Side-chain replacements in a nanobody against an Escherichia coli toxin domain

The binder covers a mostly helical patch on a zincin-like metallopeptidase toxin domain-containing protein from Escherichia coli, where small and aliphatic side chains lie among charged and polar ones. All structures here are computed, and every verdict on binding is a prediction drawn from a modeled interface, not a measurement.

Target sequence: ESLPKNATLYEVYHEVIHAKQFAKIGREAYEALGRLSREEHVLNEILKSKNLFNEAEIAHAIKYVEGLREKFMMGLIN

Starting nanobody: DVQLQASGGGSVQAGGSLRLSCVASQNISDEDLLGWYRQVPGSQRERVALIIDGVTDYAGSVEGRFTISRDNAKNSIYLQMNNLKPEDSAVYYCRAYIRRWYWGQGTQVTVSS

A model of the two together, with the target as the first chain:
Amino acid sequence: ESLPKNATLYEVYHEVIHAKQFAKIGREAYEALGRLSREEHVLNEILKSKNLFNEAEIAHAIKYVEGLREKFMMGLIN
Amino acid sequence: DVQLQASGGGSVQAGGSLRLSCVASQNISDEDLLGWYRQVPGSQRERVALIIDGVTDYAGSVEGRFTISRDNAKNSIYLQMNNLKPEDSAVYYCRAYIRRWYWGQGTQVTVSS
Repeated sequence: ESLPKNATLYEVYHEVIHAKQFAKIGREAYEALGRLSREEHVLNEILKSKNLFNEAEIAHAIKYVEGLREKFMMGLIN
Repeated sequence: DVQLQASGGGSVQAGGSLRLSCVASQNISDEDLLGWYRQVPGSQRERVALIIDGVTDYAGSVEGRFTISRDNAKNSIYLQMNNLKPEDSAVYYCRAYIRRWYWGQGTQVTVSS
């Protein structure tokens, strides 16, 4: 996923964590995982470094994954 | 060449539990993708659970009821299946990506209502 021109710190970390996971485990393993588990991983990594983010960014990160969990339970994403 | 040997299948009543095991013939590491797929006759094998690099991944139909785990010292992965339902009846296969894809032999799980 490409970054917008004026990405926030959160947006940069989010994409970097995806890219690091991809680089570490490789394309085959990354593509075998469902979307929810990949996004849960990013949230977990952001929470390990939550002192770098303001409260609004952390709330957004949690809400984002909460929305994905709802779609997952509805069968709309893996 | 990696061989994967699955075991632990059997028959149980709905609501019961089973634990599947899969042993790899070579060393496994946290960076290897390991997991379980299942198949009912006439359908494609479907993803059940995967584990890699501390990340676990589940199909929606088993989320909250099944738990995947690994023990690298024993070259093994496990699938703890709780609150089993008749629709969980299938042949379960362990699968790995260790530089390439490998399939294990299946183990039958049968859940009666």

Numbering runs sequentially along each chain, without an antibody scheme. Each step modifies the template, meaning the best design so far, and is compared with it.

Step 1 changes the binder's alanine 59 to isoleucine and tyrosine 97 to glycine. Ala59 in CDR2 grazes target Phe72, and Tyr97 in CDR3 lies against target Glu28. The pair is strongly disfavored by the calculation, with no reliable pose. Losing the ring probably removes useful packing, though the bulkier isoleucine may also contribute.

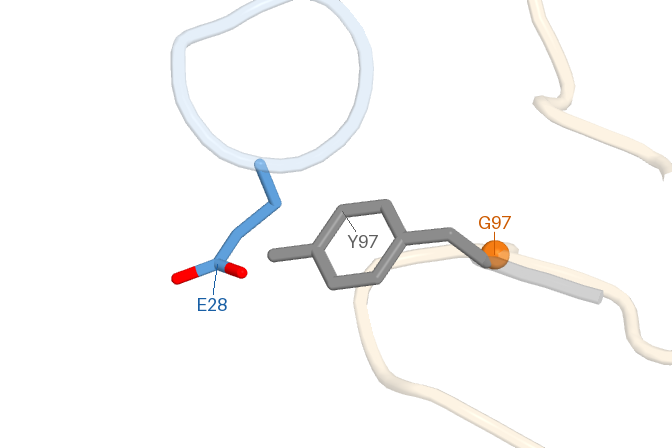
Tyrosine 97 to glycine near Glu28, overlaid on the template's pose, with the old side chain gray, the new residue orange and the target blue. These views use one predicted model apiece and draw its polar contacts as dashes; only those that persist from model to model count as bonds in the text.

Step 2 takes leucine 33 to phenylalanine and isoleucine 52 to leucine. The binder's Leu33 (CDR1) rests on target Ala29, and its Ile52 (CDR2) on target Ile25 and Leu33. The calculation heavily disfavors this variant and cannot place it confidently. Both positions stay hydrophobic, so shape is the likely problem at one or both.

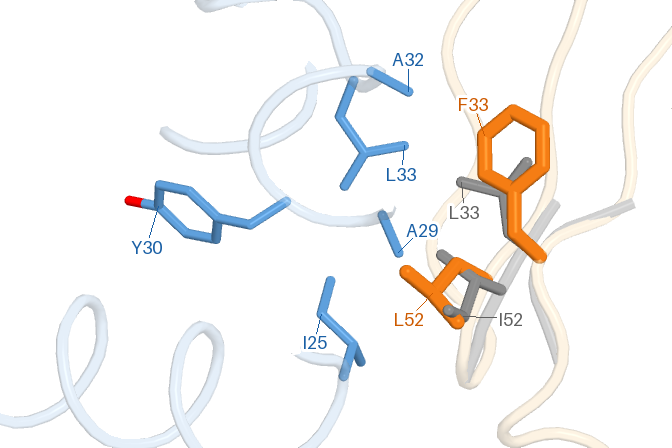
Isoleucine 52 to leucine and leucine 33 to phenylalanine, overlaid on the template's pose, with target Ile25, Ala29, Tyr30, Ala32 and Leu33.

Step 3 changes glutamate 31 to tyrosine in CDR1, where the glutamate only brushes target Lys24. This replacement is strongly disfavored, and the pose becomes uncertain. An acid near the lysine may help, but such a light contact hardly explains so large a loss.

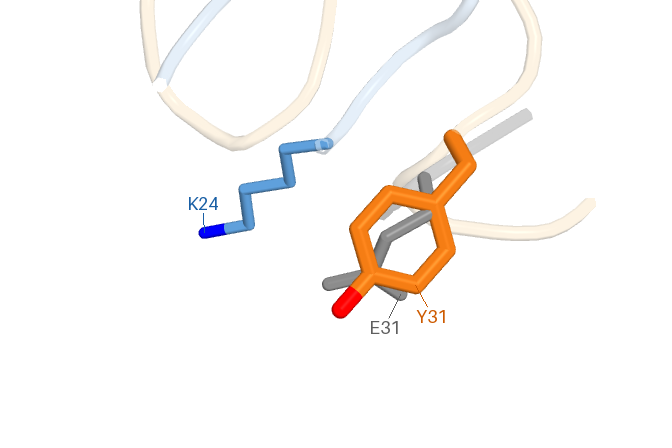
Glutamate 31 to tyrosine beside target Lys24.

Step 4 combines isoleucine 52 to phenylalanine with tryptophan 101 to lysine. Ile52 sits on target Ile25 and Leu33, while Trp101 in CDR3 hydrogen-bonds to target Glu28 and packs against it and Ala32. The result is sharply disfavored, with no dependable pose. Phenylalanine may crowd its site, and lysine, despite a charge suited to Glu28, lacks the indole's broad face.

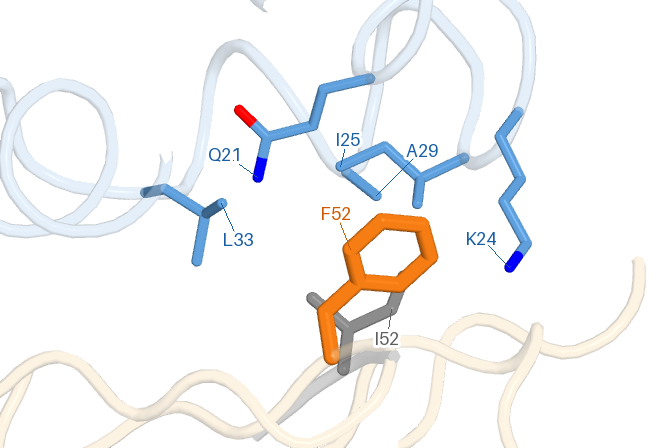
Isoleucine 52 to phenylalanine, overlaid on the template's pose, with target Gln21, Lys24, Ile25, Ala29 and Leu33.

Step 5 changes only isoleucine 52 to tryptophan, at the same contact with target Ile25 and Leu33. The calculation strongly disfavors it and finds no convincing placement. Since this replacement stands alone, it suggests that the site has little room for a large ring.

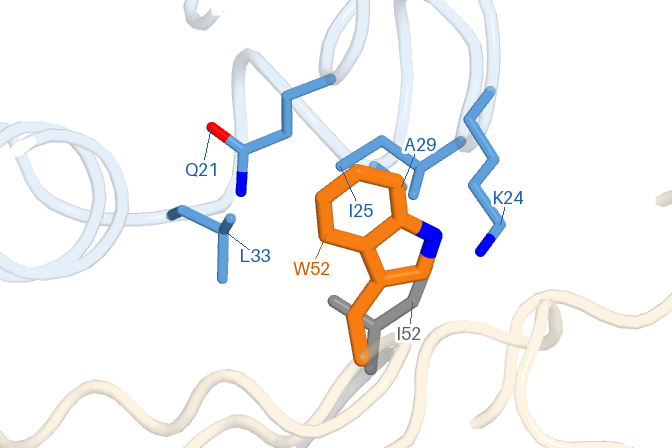
Isoleucine 52 to tryptophan, overlaid on the template's pose, with target Gln21, Lys24, Ile25, Ala29 and Leu33.

Step 6 pairs glutamate 31 to aspartate with valine 55 to asparagine. Glu31 skims target Lys24, and Val55 in CDR2 leans on target His41. Together they are heavily disfavored, leaving the pose unresolved. The shorter acid may lose reach, or the polar amide may be a poor substitute for valine against the histidine ring.

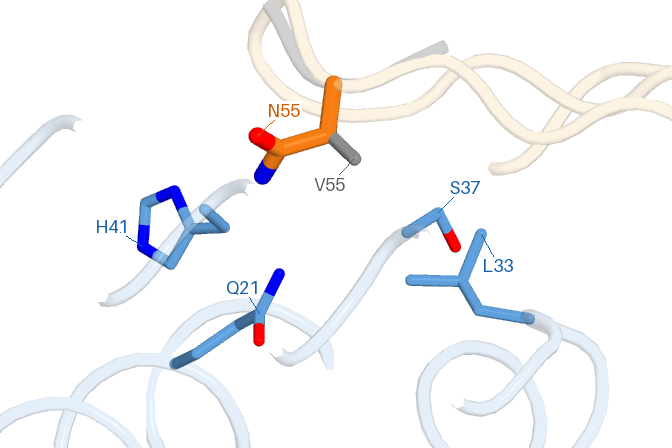
Valine 55 to asparagine, overlaid on the template's pose, with target Gln21, Leu33, Ser37 and His41.

Step 7 makes isoleucine 52 to leucine along with tryptophan 101 to histidine, altering the contacts with target Ile25 and Leu33 and with Glu28 and Ala32, respectively. This too is strongly disfavored, with no trustworthy pose. Histidine can donate a hydrogen bond but covers less surface, and leucine branches farther from the backbone than isoleucine. Either could matter.

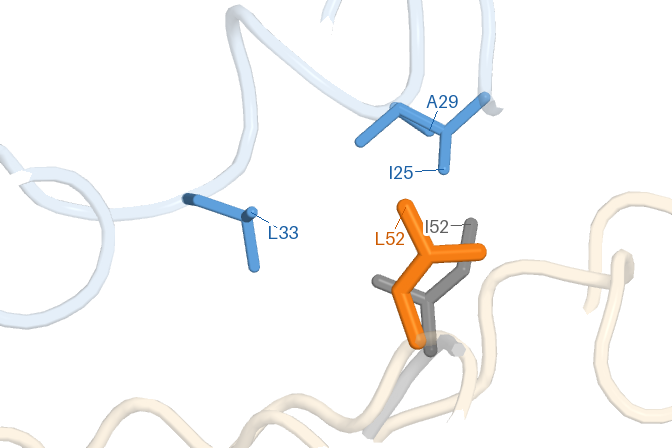
Isoleucine 52 to leucine, overlaid on the template's pose, with target Ile25, Ala29 and Leu33.

Step 8 changes the binder's leucine 34 to methionine, at a CDR1 position with no consistent target contact. The calculation favors it, and this design becomes the template. Met34 makes no lasting contact either, so the interface does not explain the gain. The flexible side chain might improve packing within the nanobody.

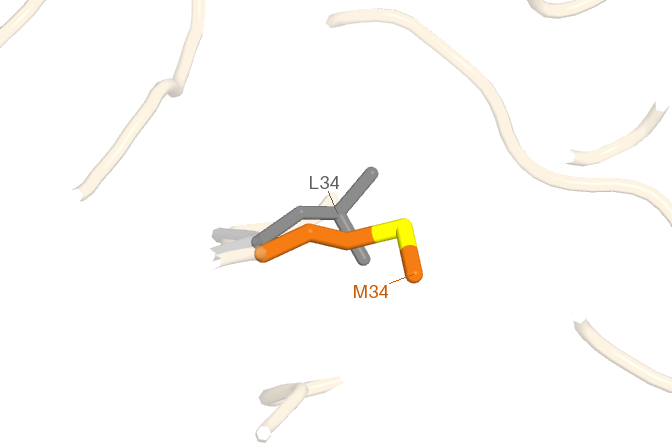
Leucine 34 to methionine, with no target residue near enough to draw.

Step 9, on the Met34 template, changes aspartate 53 to glycine and tyrosine 97 to asparagine. Asp53 in CDR2 packs against target Lys24 and forms a salt bridge with it, while Tyr97 lies on target Glu28. The combination is strongly disfavored and cannot be placed reliably. It gives up a charge pair and a ring together, so their costs cannot be separated.

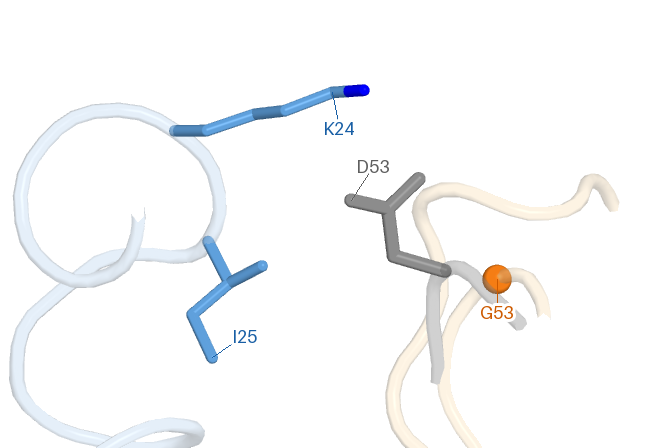
Aspartate 53 to glycine, overlaid on the template's pose, with target Lys24 and Ile25.

Step 10 changes tyrosine 97 to arginine, replacing the ring that rests on target Glu28. The calculation disfavors this by a wide margin, and no firm pose emerges. Arginine could in principle pair with the glutamate, so the result suggests that tyrosine's shape counts for more here than an opposite charge.

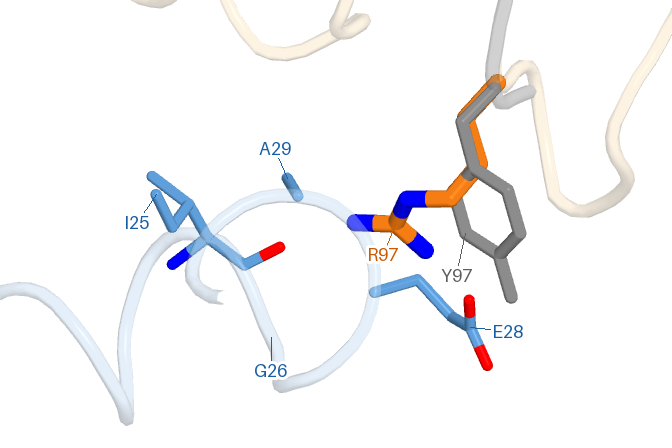
Tyrosine 97 to arginine, overlaid on the template's pose, with target Ile25, Gly26, Glu28 and Ala29.

Step 11 joins aspartate 53 to asparagine with alanine 59 to glycine. Asp53 holds the salt bridge to target Lys24, and Ala59 lightly meets target Phe72. The variant is heavily disfavored, its placement uncertain. Asparagine keeps roughly the shape but not the charge, which points to the salt bridge, although glycine could also loosen the backbone.

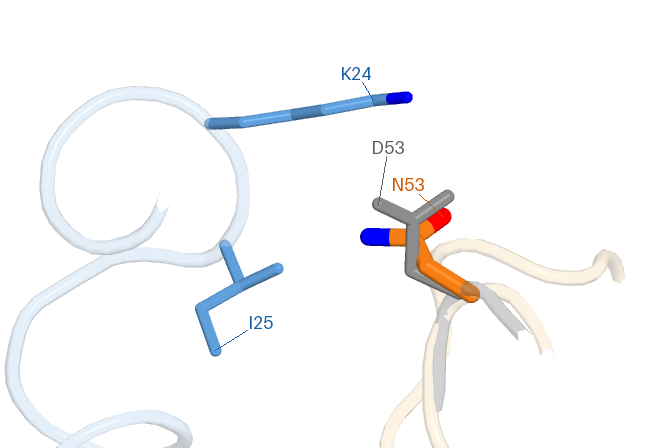
Aspartate 53 to asparagine, overlaid on the template's pose, with target Lys24 and Ile25.

Step 12 changes aspartate 57 to asparagine and tyrosine 97 to isoleucine. Asp57 in CDR2 packs against target Leu33 and Ser37 and hydrogen-bonds to Ser37 and the Gly34 backbone, while Tyr97 covers target Glu28. The calculation strongly disfavors the pair and yields no credible pose. An amide accepts hydrogen bonds less well than a carboxylate, but the missing ring could equally be responsible.

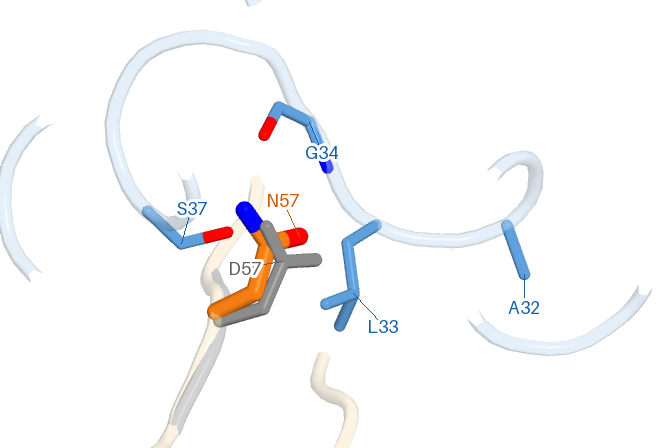
Aspartate 57 to asparagine, overlaid on the template's pose, with target Ala32, Leu33, Gly34 and Ser37.

Step 13 changes aspartate 57 to leucine alone, at the site bonded to target Gly34 and Ser37. It is sharply disfavored, again without a reliable pose. Leucine has a similar outline but no side-chain acceptors, so those hydrogen bonds probably matter.

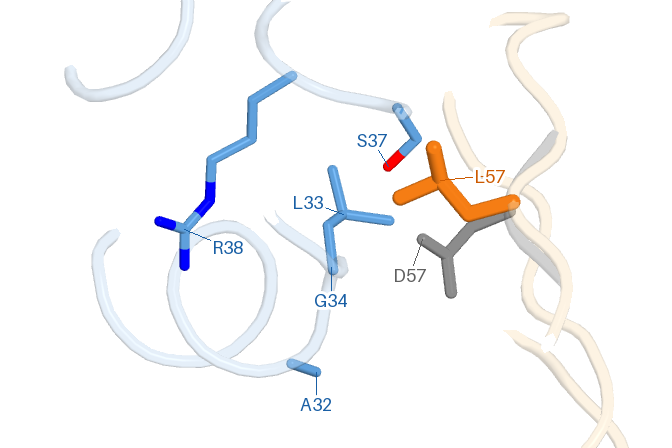
Aspartate 57 to leucine, overlaid on the template's pose, with target Ala32, Leu33, Gly34, Ser37 and Arg38.

Step 14 changes leucine 50 to isoleucine in CDR2, where the leucine sits against target Ala32 and Leu33. Modest as it looks, the replacement is strongly disfavored and the pose is no longer secure. The two side chains are isomers, so the branch position probably decides the fit.

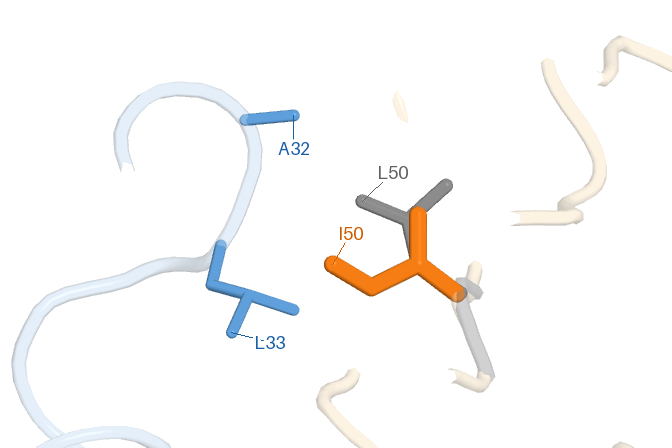
Leucine 50 to isoleucine, overlaid on the template's pose, with target Ala32 and Leu33.

Step 15 makes aspartate 30 to serine and threonine 56 to arginine. Asp30 in CDR1 has no persistent target contact, and Thr56 in CDR2 just reaches target Ser37. The calculation disfavors the pair, though less severely than the preceding replacement. Ser30 stays clear of the target and Arg56 only grazes Ser37, so the contacts offer no explanation.

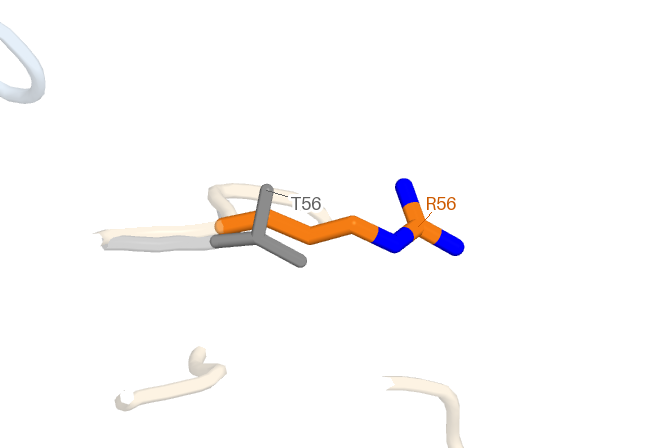
Threonine 56 to arginine, with no target residue near enough to draw.

Step 16 changes isoleucine 52 to valine and alanine 59 to serine. Ile52 packs on target Ile25 and Leu33, and Ala59 brushes target Phe72. This pair is favored by the calculation and becomes the template. Val52 keeps both partners, Ser59 still only skims Phe72, and the binder's Asp53 now also packs against target Ile25. Valine retains isoleucine's branching near the backbone with one carbon fewer, which may let the loop settle closer, but neither replacement can take the credit alone.

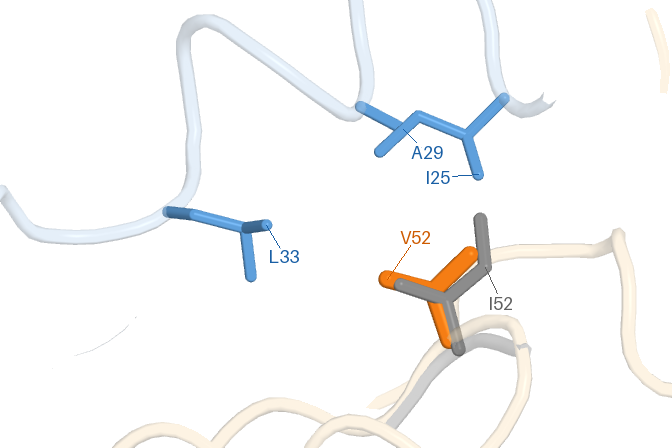
Isoleucine 52 to valine with target Ile25, Ala29 and Leu33.

The best design overall carries Met34, Val52 and Ser59. It is strongly favored over the starting nanobody, and its predicted interface is confident. Relative to the start, its framework Glu63 adds a salt bridge to target Arg69 while still packing on Phe72, and its Trp101 keeps Glu28 but no longer rests on Ala32.

Final nanobody: DVQLQASGGGSVQAGGSLRLSCVASQNISDEDLMGWYRQVPGSQRERVALIVDGVTDYSGSVEGRFTISRDNAKNSIYLQMNNLKPEDSAVYYCRAYIRRWYWGQGTQVTVSS

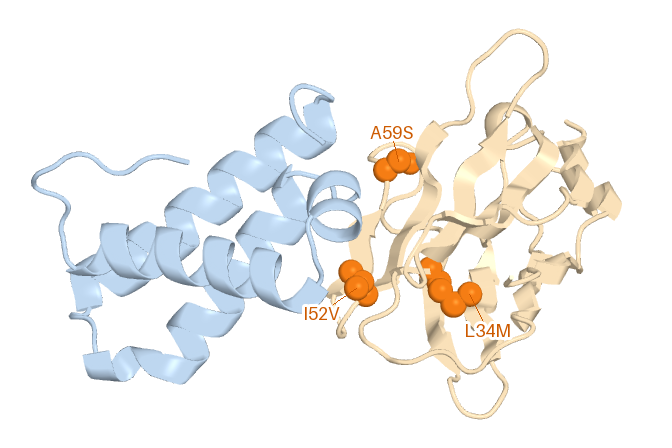
The whole final complex, with the target pale blue, the binder pale orange and the side chains that differ from the start as orange spheres.

Against this target, the predictions favor closely fitted aliphatic side chains over Ile25, Ala29, Ala32 and Leu33. On the binder, that means leucine at 50 and a compact, beta-branched residue at 52. They also favor Asp57 for hydrogen bonds to the target's Gly34 and Ser37, Tyr97 against its Glu28, and keeping Glu31 near its Lys24. The binder's Leu33, Asp53, Val55 and Trp101 look worth retaining for their packing and polar contacts, though each is changed only in pairs. Away from the main contacts, methionine is favored at 34 and serine is compatible at 59.

The calculation argues against a bulky ring at binder position 52 or 31, isoleucine at 50, a nonpolar side chain at 57, and trading the ring at 97 for a positive charge. Even a swap between isomers can undo the modeled pose, so matching chemical class alone appears insufficient on this surface.